Side-chain changes in a minibinder against the chaperone NapD

The binder covers a surface of the bacterial chaperone NapD made mostly of β-strands, together with a loop near the end of the chain. Hydrophobic and aromatic side chains lie across the strands, with charged residues around them. The binder, 79 residues long, meets this surface with its first and third helices.

Target sequence: MNIAGVIVHASPRYKTQVRESLQTLQGVEVHFETPDGRFIVTIEEEEQAIVADTIMNLHKLDGVLSAAMVYQHSEPDEEVENEK

Starting binder sequence: QNELEQRRAFRRLLRQFFVQAAILVILAEDGGDPVEEARRFSRTIEELIRENPGVSEEKRQLVRRMARDFVEIFLAANQ

Co-folded model of the target and the binder:
């Protein structure tokens, strides 16, 4: 399990569109938004590559000025232990 | 059972941790005192650990370590 916390900063004009777009992304959960268009999201996926791709997709959303990863954590599941 | 409940409790605690870490960053961006806000963040994480029954002691210590690591990174970036 891989989890990242990201702050997405939307242009004020695009706040509603960005909120709706964020809600459509798999593995993404919106937890908080500020009046000036900053969104706190978490991304949870089984693979780090998918988390990285999702962060890159956040940058591509219409109205997104920036997407900054705050912190990330990889939790070893039973699969990680079985590989080695 | 207990194992499933512990996993569920831990994931919930992790989500809460990331939300609080992001809030700390936002508060600093808005002109808050980084040291004061980091102390409040640390107290909040301890409260979340206490309020989240079913998280194993191993995972509680992990989250405490994550909080300390994050505060160190955060203060270095904002000082």
């Amino acid at each position: 399990m891989n989890i990242a916390g990201v702050i997405v900063h939307a242009s004020p004009r695009y706040k509603t569109q960005v909120r709706e777009s964020l809600q459509t992304l798999q593995g993404v959960e919106v937890h908080f938004e500020t009046p000036d268009g900053r969104f706190i999201v978490t991304i949870e996926e089984e693979e780090q590559a998918i988390v990285a791709d999702t962060i890159m997709n956040l940058h591509k959303l219409d109205g997104v000025l920036s997407a900054a990863m705050v912190y990330q954590h990889s939790e070893p599941d039973e699969e990680v232990e079985n590989e080695k | 059972q207990n194992e499933l409940e512990q996993r569920r409790a831990f994931r919930r605690l992790l989500r809460q941790f990331f939300v609080q870490a992001a809030i700390l960053v936002i508060l600093a961006e808005d002109g808050g005192d980084p040291v004061e806000e980091a102390r409040r963040f640390s107290r909040t994480i301890e409260e979340l650990i206490r309020e989240n029954p079913g998280v194993s002691e191993e995972k509680r210590q992990l989250v405490r370590r994550m909080a300390r690591d994050f505060v160190e990174i955060f203060l270095a970036a904002n000082q």

All structures and binding effects here are computed rather than measured, and they may be mistaken. Each variant is made from, and compared with, the best design so far, called the template.

1. R7P+L14I ranks about level with the template. Both changes lie in helix 1. The binder's Arg7 forms a salt bridge with Glu78 in the target's loop, whereas proline only grazes that residue. At position 14, leucine rests against target Ile3 and His73, and isoleucine keeps only Ile3. These contacts appear dispensable, although the separate effects of the changes are unknown. The template is unchanged.

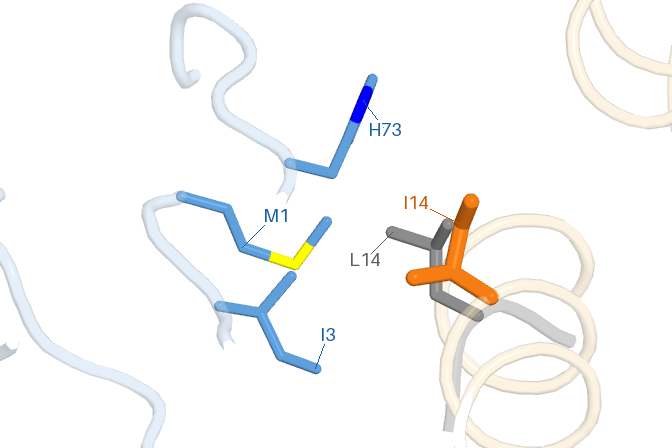
L14I beside target Met1, Ile3 and His73, with the old side chain in gray, the new one in orange and the target's residues in blue. Dashes in these pictures mark polar contacts in a single prediction; only those that persist from model to model count as bonds in the text.

2. F10R+E29R leaves predicted affinity essentially unchanged. At binder position 10, a ring lying against target Glu75 gives way to an arginine that forms a salt bridge with it. Further along helix 1, the binder's Glu29 loses its salt bridge with target Arg38, and the arginine replacing it finds no lasting partner. A gain may offset a loss, or both may matter little. Neither change is kept.

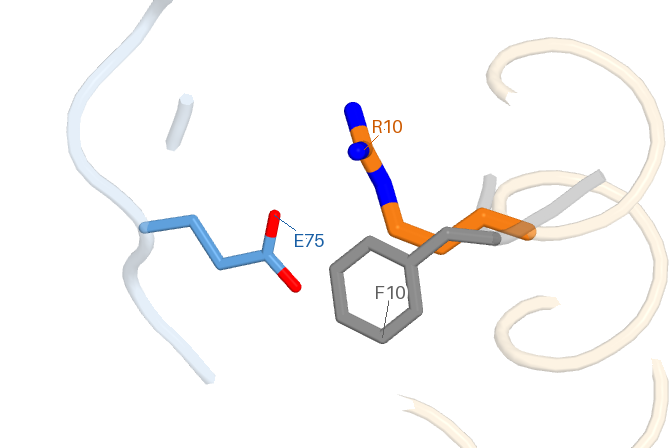
F10R beside target Glu75.

3. R15Q ranks about the same as the template. The binder's Arg15, in helix 1, pairs with target Glu44; glutamine instead donates a hydrogen bond to target Glu29 and lies against His31. Meanwhile, binder Arg11 comes into contact with Glu44, and binder Arg7 loses its salt bridge to target Glu78. This polar region seems to accept more than one arrangement of partners. Arg15 stays.

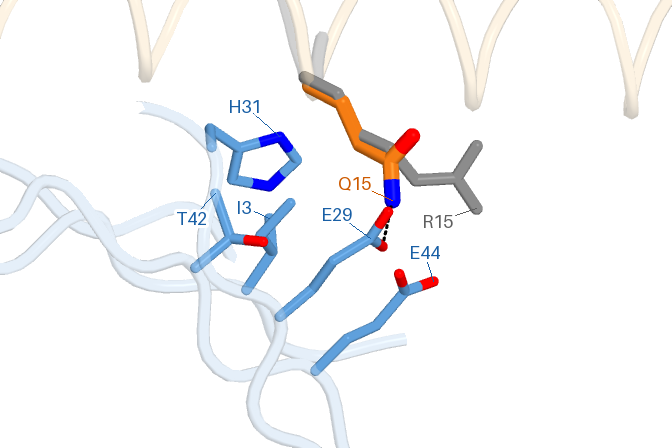
R15Q with target Ile3, Glu29, His31, Thr42 and Glu44.

4. V19N ranks far lower and is discarded. The binder's Val19, in helix 1, sits against target His31. With asparagine there, the complex cannot be modelled with confidence, so no new contacts can be described. Asparagine is close to valine in size but carries an amide, which is costly to shield from water without hydrogen-bond partners. The position probably needs a nonpolar side chain.

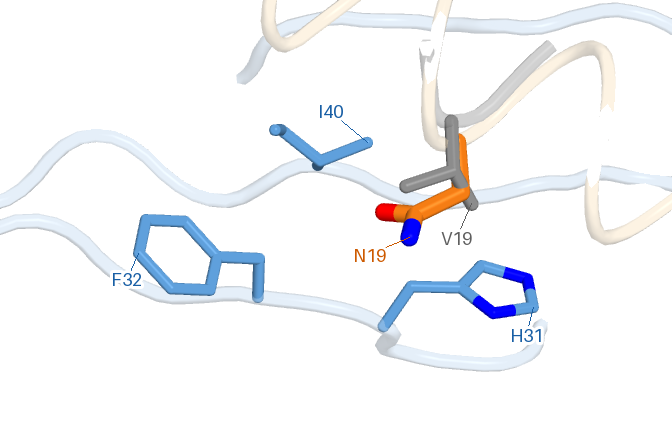
V19N with target His31, Phe32 and Ile40.

5. F18W is predicted to diminish binding greatly. The binder's Phe18, midway along helix 1, lies over target Ile3, Gly5, Tyr71, Gln72 and His73, and tryptophan reaches the same residues. Elsewhere, binder Arg15 gains a salt bridge to target Glu29, while binder Arg7 loses Glu78 and Leu62 loses His73 on the target. The larger ring plausibly crowds the site and shifts the helices, showing that the same neighbors need not mean the same fit. The template keeps Phe18.

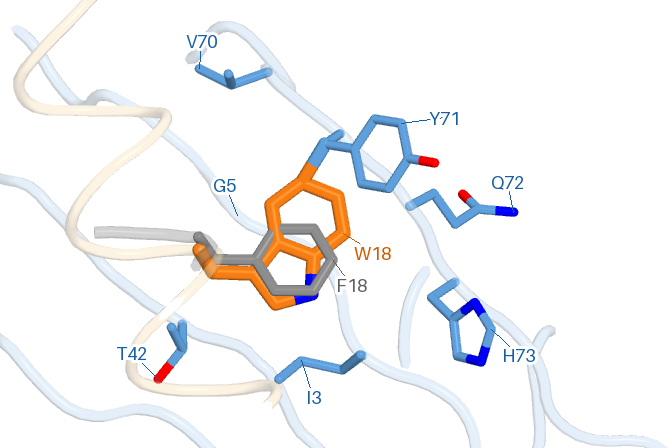
F18W with target Ile3, Gly5, Thr42, Val70, Tyr71, Gln72 and His73.

6. With F10W, predicted affinity is higher. Like phenylalanine, tryptophan at binder position 10 lies against target Glu75, but its indole NH also donates a hydrogen bond to that residue. Combining a broad ring with a polar bond may explain the gain. Charge pairing alone gave no evident benefit in variant 2, though a second change clouds that comparison. This variant becomes the template.

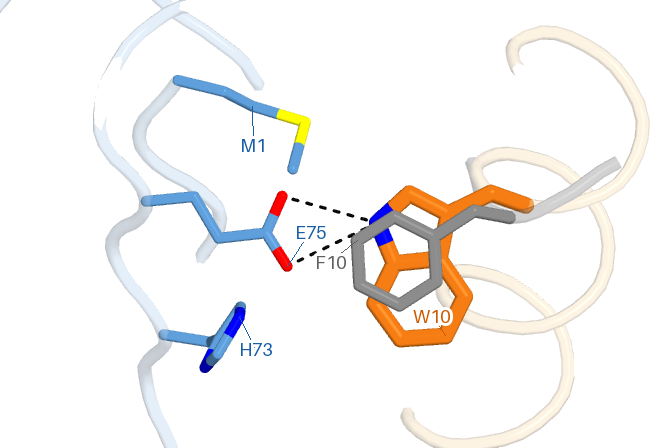
F10W with target Met1, His73 and Glu75.

7. N2S+R7Q ranks higher than the new template. Binder position 2, in the loop before helix 1, has no persistent contact with the target as either asparagine or serine. Arg7 in this template only brushes target Val80, and glutamine only brushes Glu78. Such marginal contacts do not explain the improvement, and neither change can be credited alone. Both are carried forward.

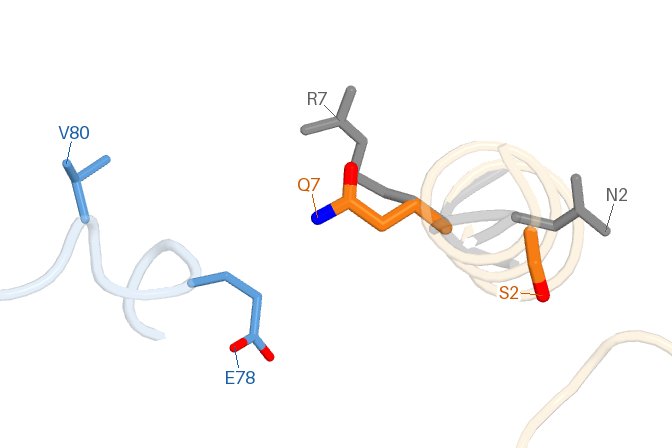
R7Q+N2S, with target Glu78 and Val80.

8. F18L is predicted to boost binding. In the template, the binder's Phe18 contacts target Ile3, Ala4, Gly5, Tyr71, Gln72 and His73. Leucine keeps Ile3, Ala4, Gly5 and Tyr71, gives up Gln72 and His73, and reaches Thr42. Binder Leu62 also loses contact with target His73. Taken with the large penalty for tryptophan, the result suggests a site with limited room, where a smaller hydrophobic side chain lets the helix settle more comfortably on the strands. Leu18 joins the template.

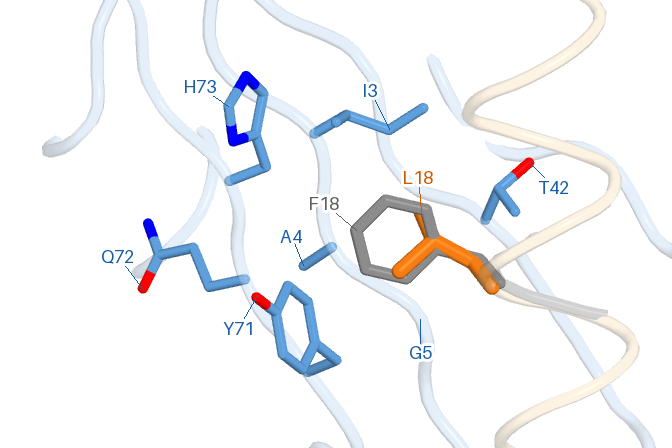
F18L with target Ile3, Ala4, Gly5, Thr42, Tyr71, Gln72 and His73.

9. E3P makes no appreciable difference to the ranking. The binder's Glu3, at the start of helix 1, makes only glancing contact with target Glu79, and proline makes no regular contact. Proline is often tolerated in the first turn of a helix, where its missing backbone NH costs little. Separating the like charges brings no evident benefit, and Glu3 stays.

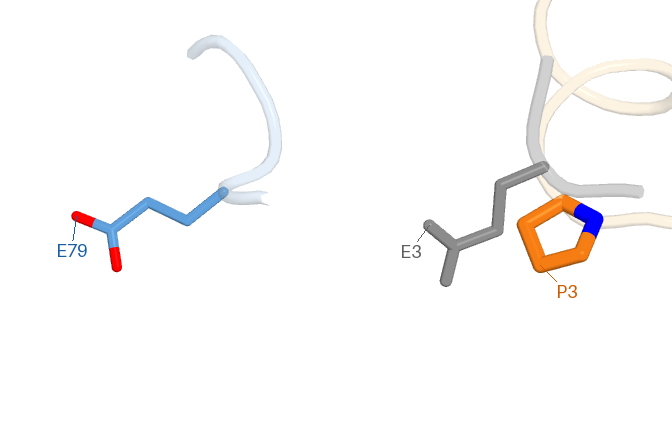
E3P near target Glu79.

10. With E3Y, predicted affinity is about that of the template. Tyrosine gives up the faint contact between binder Glu3 and target Glu79 and finds nothing to replace it. Since glutamate, proline and tyrosine fare alike despite their very different chemistry, position 3 probably lies outside the working interface. The change is not kept.

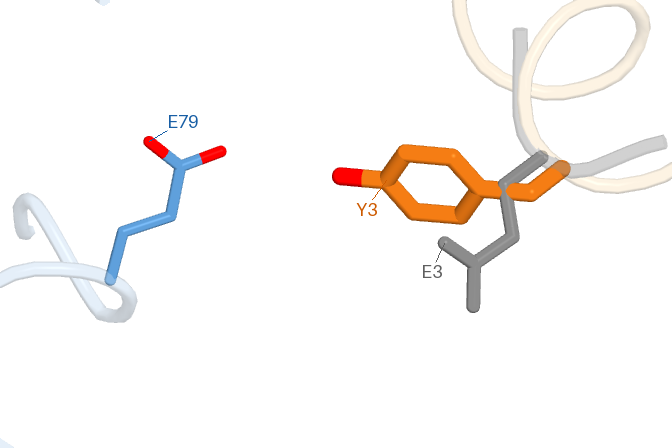
E3Y near target Glu79.

11. R11Q ranks alongside the template. The binder's Arg11, in helix 1, lies against target Met1 and forms a salt bridge with Glu44. Glutamine preserves the Met1 contact but loses the bridge. Exposed ion pairs often contribute little because water competes for both partners, and binder Arg15, which also pairs with Glu44 in the template, may make this one redundant. Arg11 is retained.

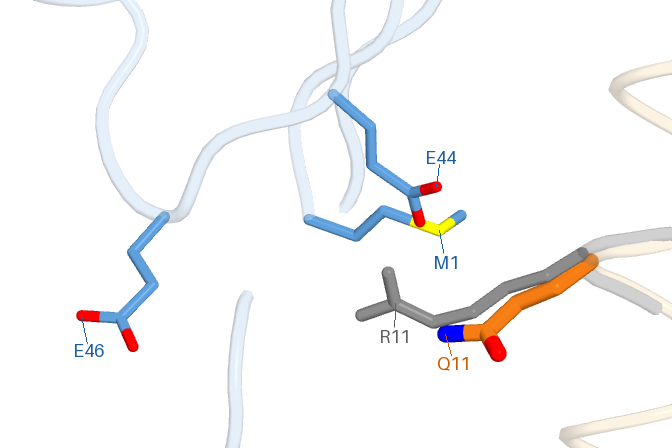
R11Q with target Met1, Glu44 and Glu46.

12. A21N has little effect on predicted binding. The binder's Ala21, in helix 1, just reaches target Val70, and asparagine makes similarly slight contact with Val70 and Tyr71. The amide that is so costly at position 19 is tolerated here, probably because this side chain lies at the margin of the interface and remains accessible to water. The template keeps alanine.

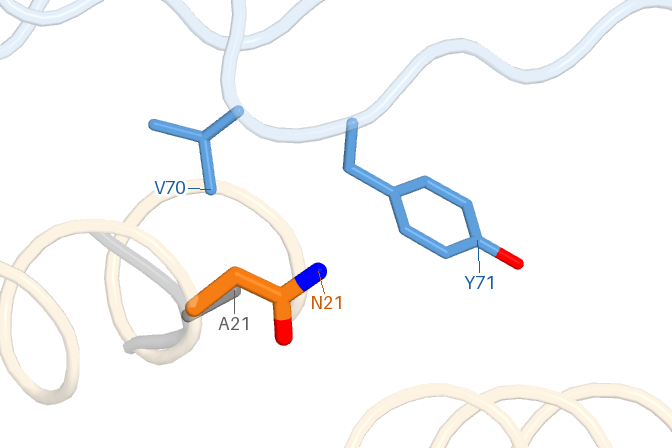
A21N with target Val70 and Tyr71.

13. For R15W+F70Y, predicted affinity is lower. Tryptophan at binder position 15 keeps arginine's contact with target His31 but loses the salt bridge to Glu44. In helix 3, tyrosine at position 70 meets target Val70 and Tyr71 just as phenylalanine does, while binder Met66 loses contact with target His73. The lost bridge is a doubtful explanation by itself, since R15Q gave it up without penalty. The bulk of tryptophan or the added hydroxyl could be responsible, but this variant cannot separate them. Both changes are dropped.

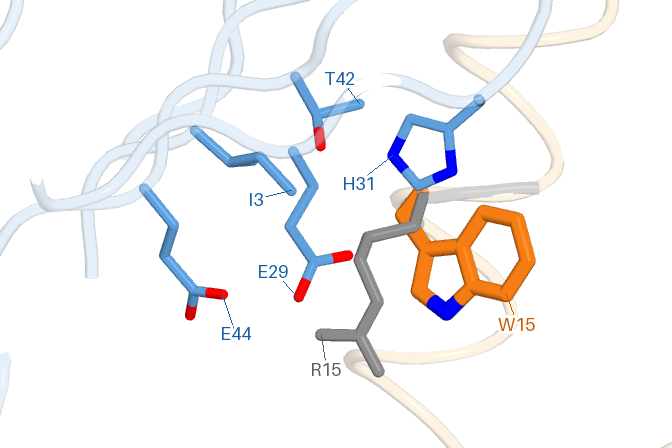
R15W with target Ile3, Glu29, His31, Thr42 and Glu44.

14. A22F ranks far below the template. The binder's Ala22, in helix 1, fits against target Ile7 and Ile40. Phenylalanine keeps these neighbors and extends to Gly5, Val6 and Val70, but binder Leu18, a turn away, loses target Ala4 and Gly5. The ring probably acts as a wedge, holding the helix off the strands where a methyl group allows close approach. Added contacts can thus come at the expense of the overall fit. Ala22 stays.

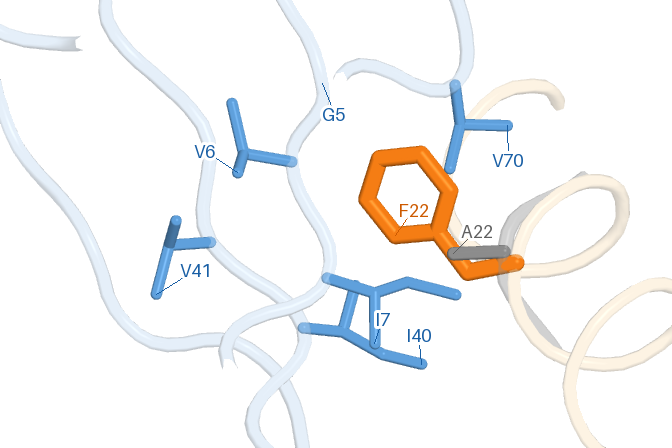
A22F with target Gly5, Val6, Ile7, Ile40, Val41 and Val70.

15. R11H leaves the ranking much as it was. Histidine at binder position 11 keeps the contact with target Met1 and replaces the salt bridge to Glu44 with a hydrogen bond. Arginine, glutamine and histidine all touch Met1 and all rank alike, so the type of interaction with Glu44 appears unimportant. The template is unchanged.

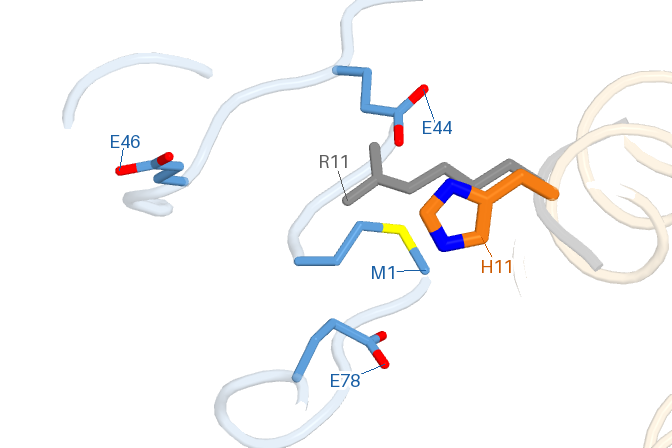
R11H with target Met1, Glu44, Glu46 and Glu78.

16. With W10T, predicted affinity stays about the same. The binder's Trp10 donates a hydrogen bond to target Glu75, which the shorter threonine scarcely reaches. Elsewhere, binder Leu62 regains target His73, and binder Leu14 loses target Met1. This result qualifies the explanation of variant 6: in the present template, neither the large ring nor its hydrogen bond is essential, perhaps because neighboring contacts adjust. Trp10 is retained.

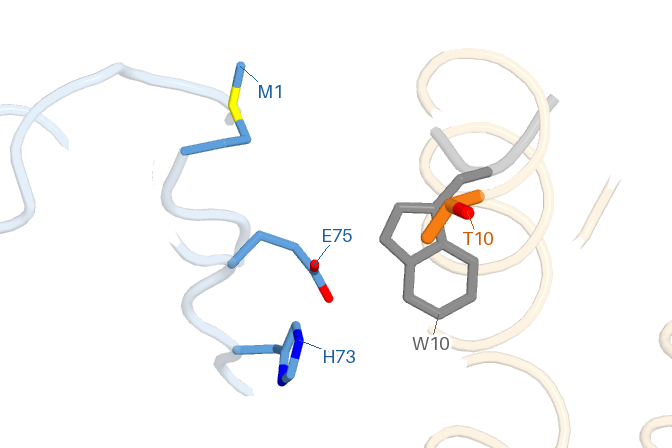
W10T with target Met1, His73 and Glu75.

The best design overall is variant 8, which carries N2S+R7Q+F10W+F18L. It ranks far higher than the starting design, and its interface is predicted with confidence.

Final binder sequence: QSELEQQRAWRRLLRQFLVQAAILVILAEDGGDPVEEARRFSRTIEELIRENPGVSEEKRQLVRRMARDFVEIFLAANQ

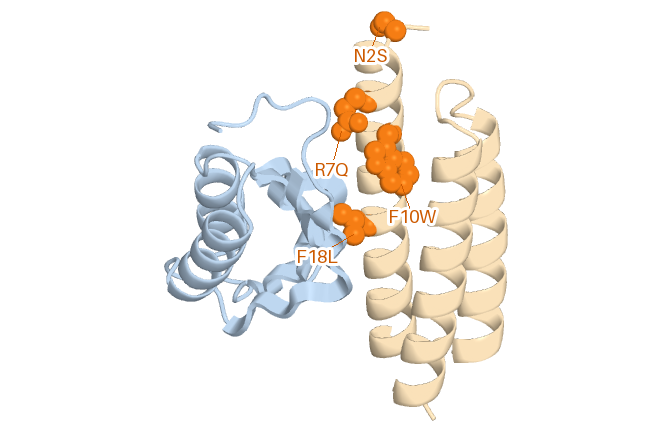
The final complex, with the target in pale blue, the binder in pale orange and the side chains that differ from the start as orange spheres.

The predictions favor a binder that lays compact nonpolar side chains along the strands of NapD. The most sensitive positions tested are in the middle of helix 1: leucine is preferred at 18, over target Ile3, Ala4, Gly5, Thr42 and Tyr71; valine at 19, against His31 and Ile40; and alanine at 22, against Ile7 and Ile40. In the final model, binder Leu14, Phe17, Val25, Ile26, Met66 and Phe70 extend this hydrophobic face, though none is tested individually.

Around that core, the predictions are more permissive. Binder Arg11 and Arg15 pair with target Glu44, binder Glu29 and Asp30 with Arg38, and binder Lys59 with Glu75, but positions 11 and 15 both accept glutamine. At position 10, tryptophan is favored over phenylalanine, with threonine doing about as well as tryptophan in the final design. Serine at 2 and glutamine at 7 are favored as a pair, and positions 3 and 21 tolerate the changes tried. The changes the predictions most disfavor are tryptophan at 18, asparagine at 19 and phenylalanine at 22, followed by the combination R15W+F70Y. Above all, they argue against adding bulk or polarity where the helix lies closest to the target.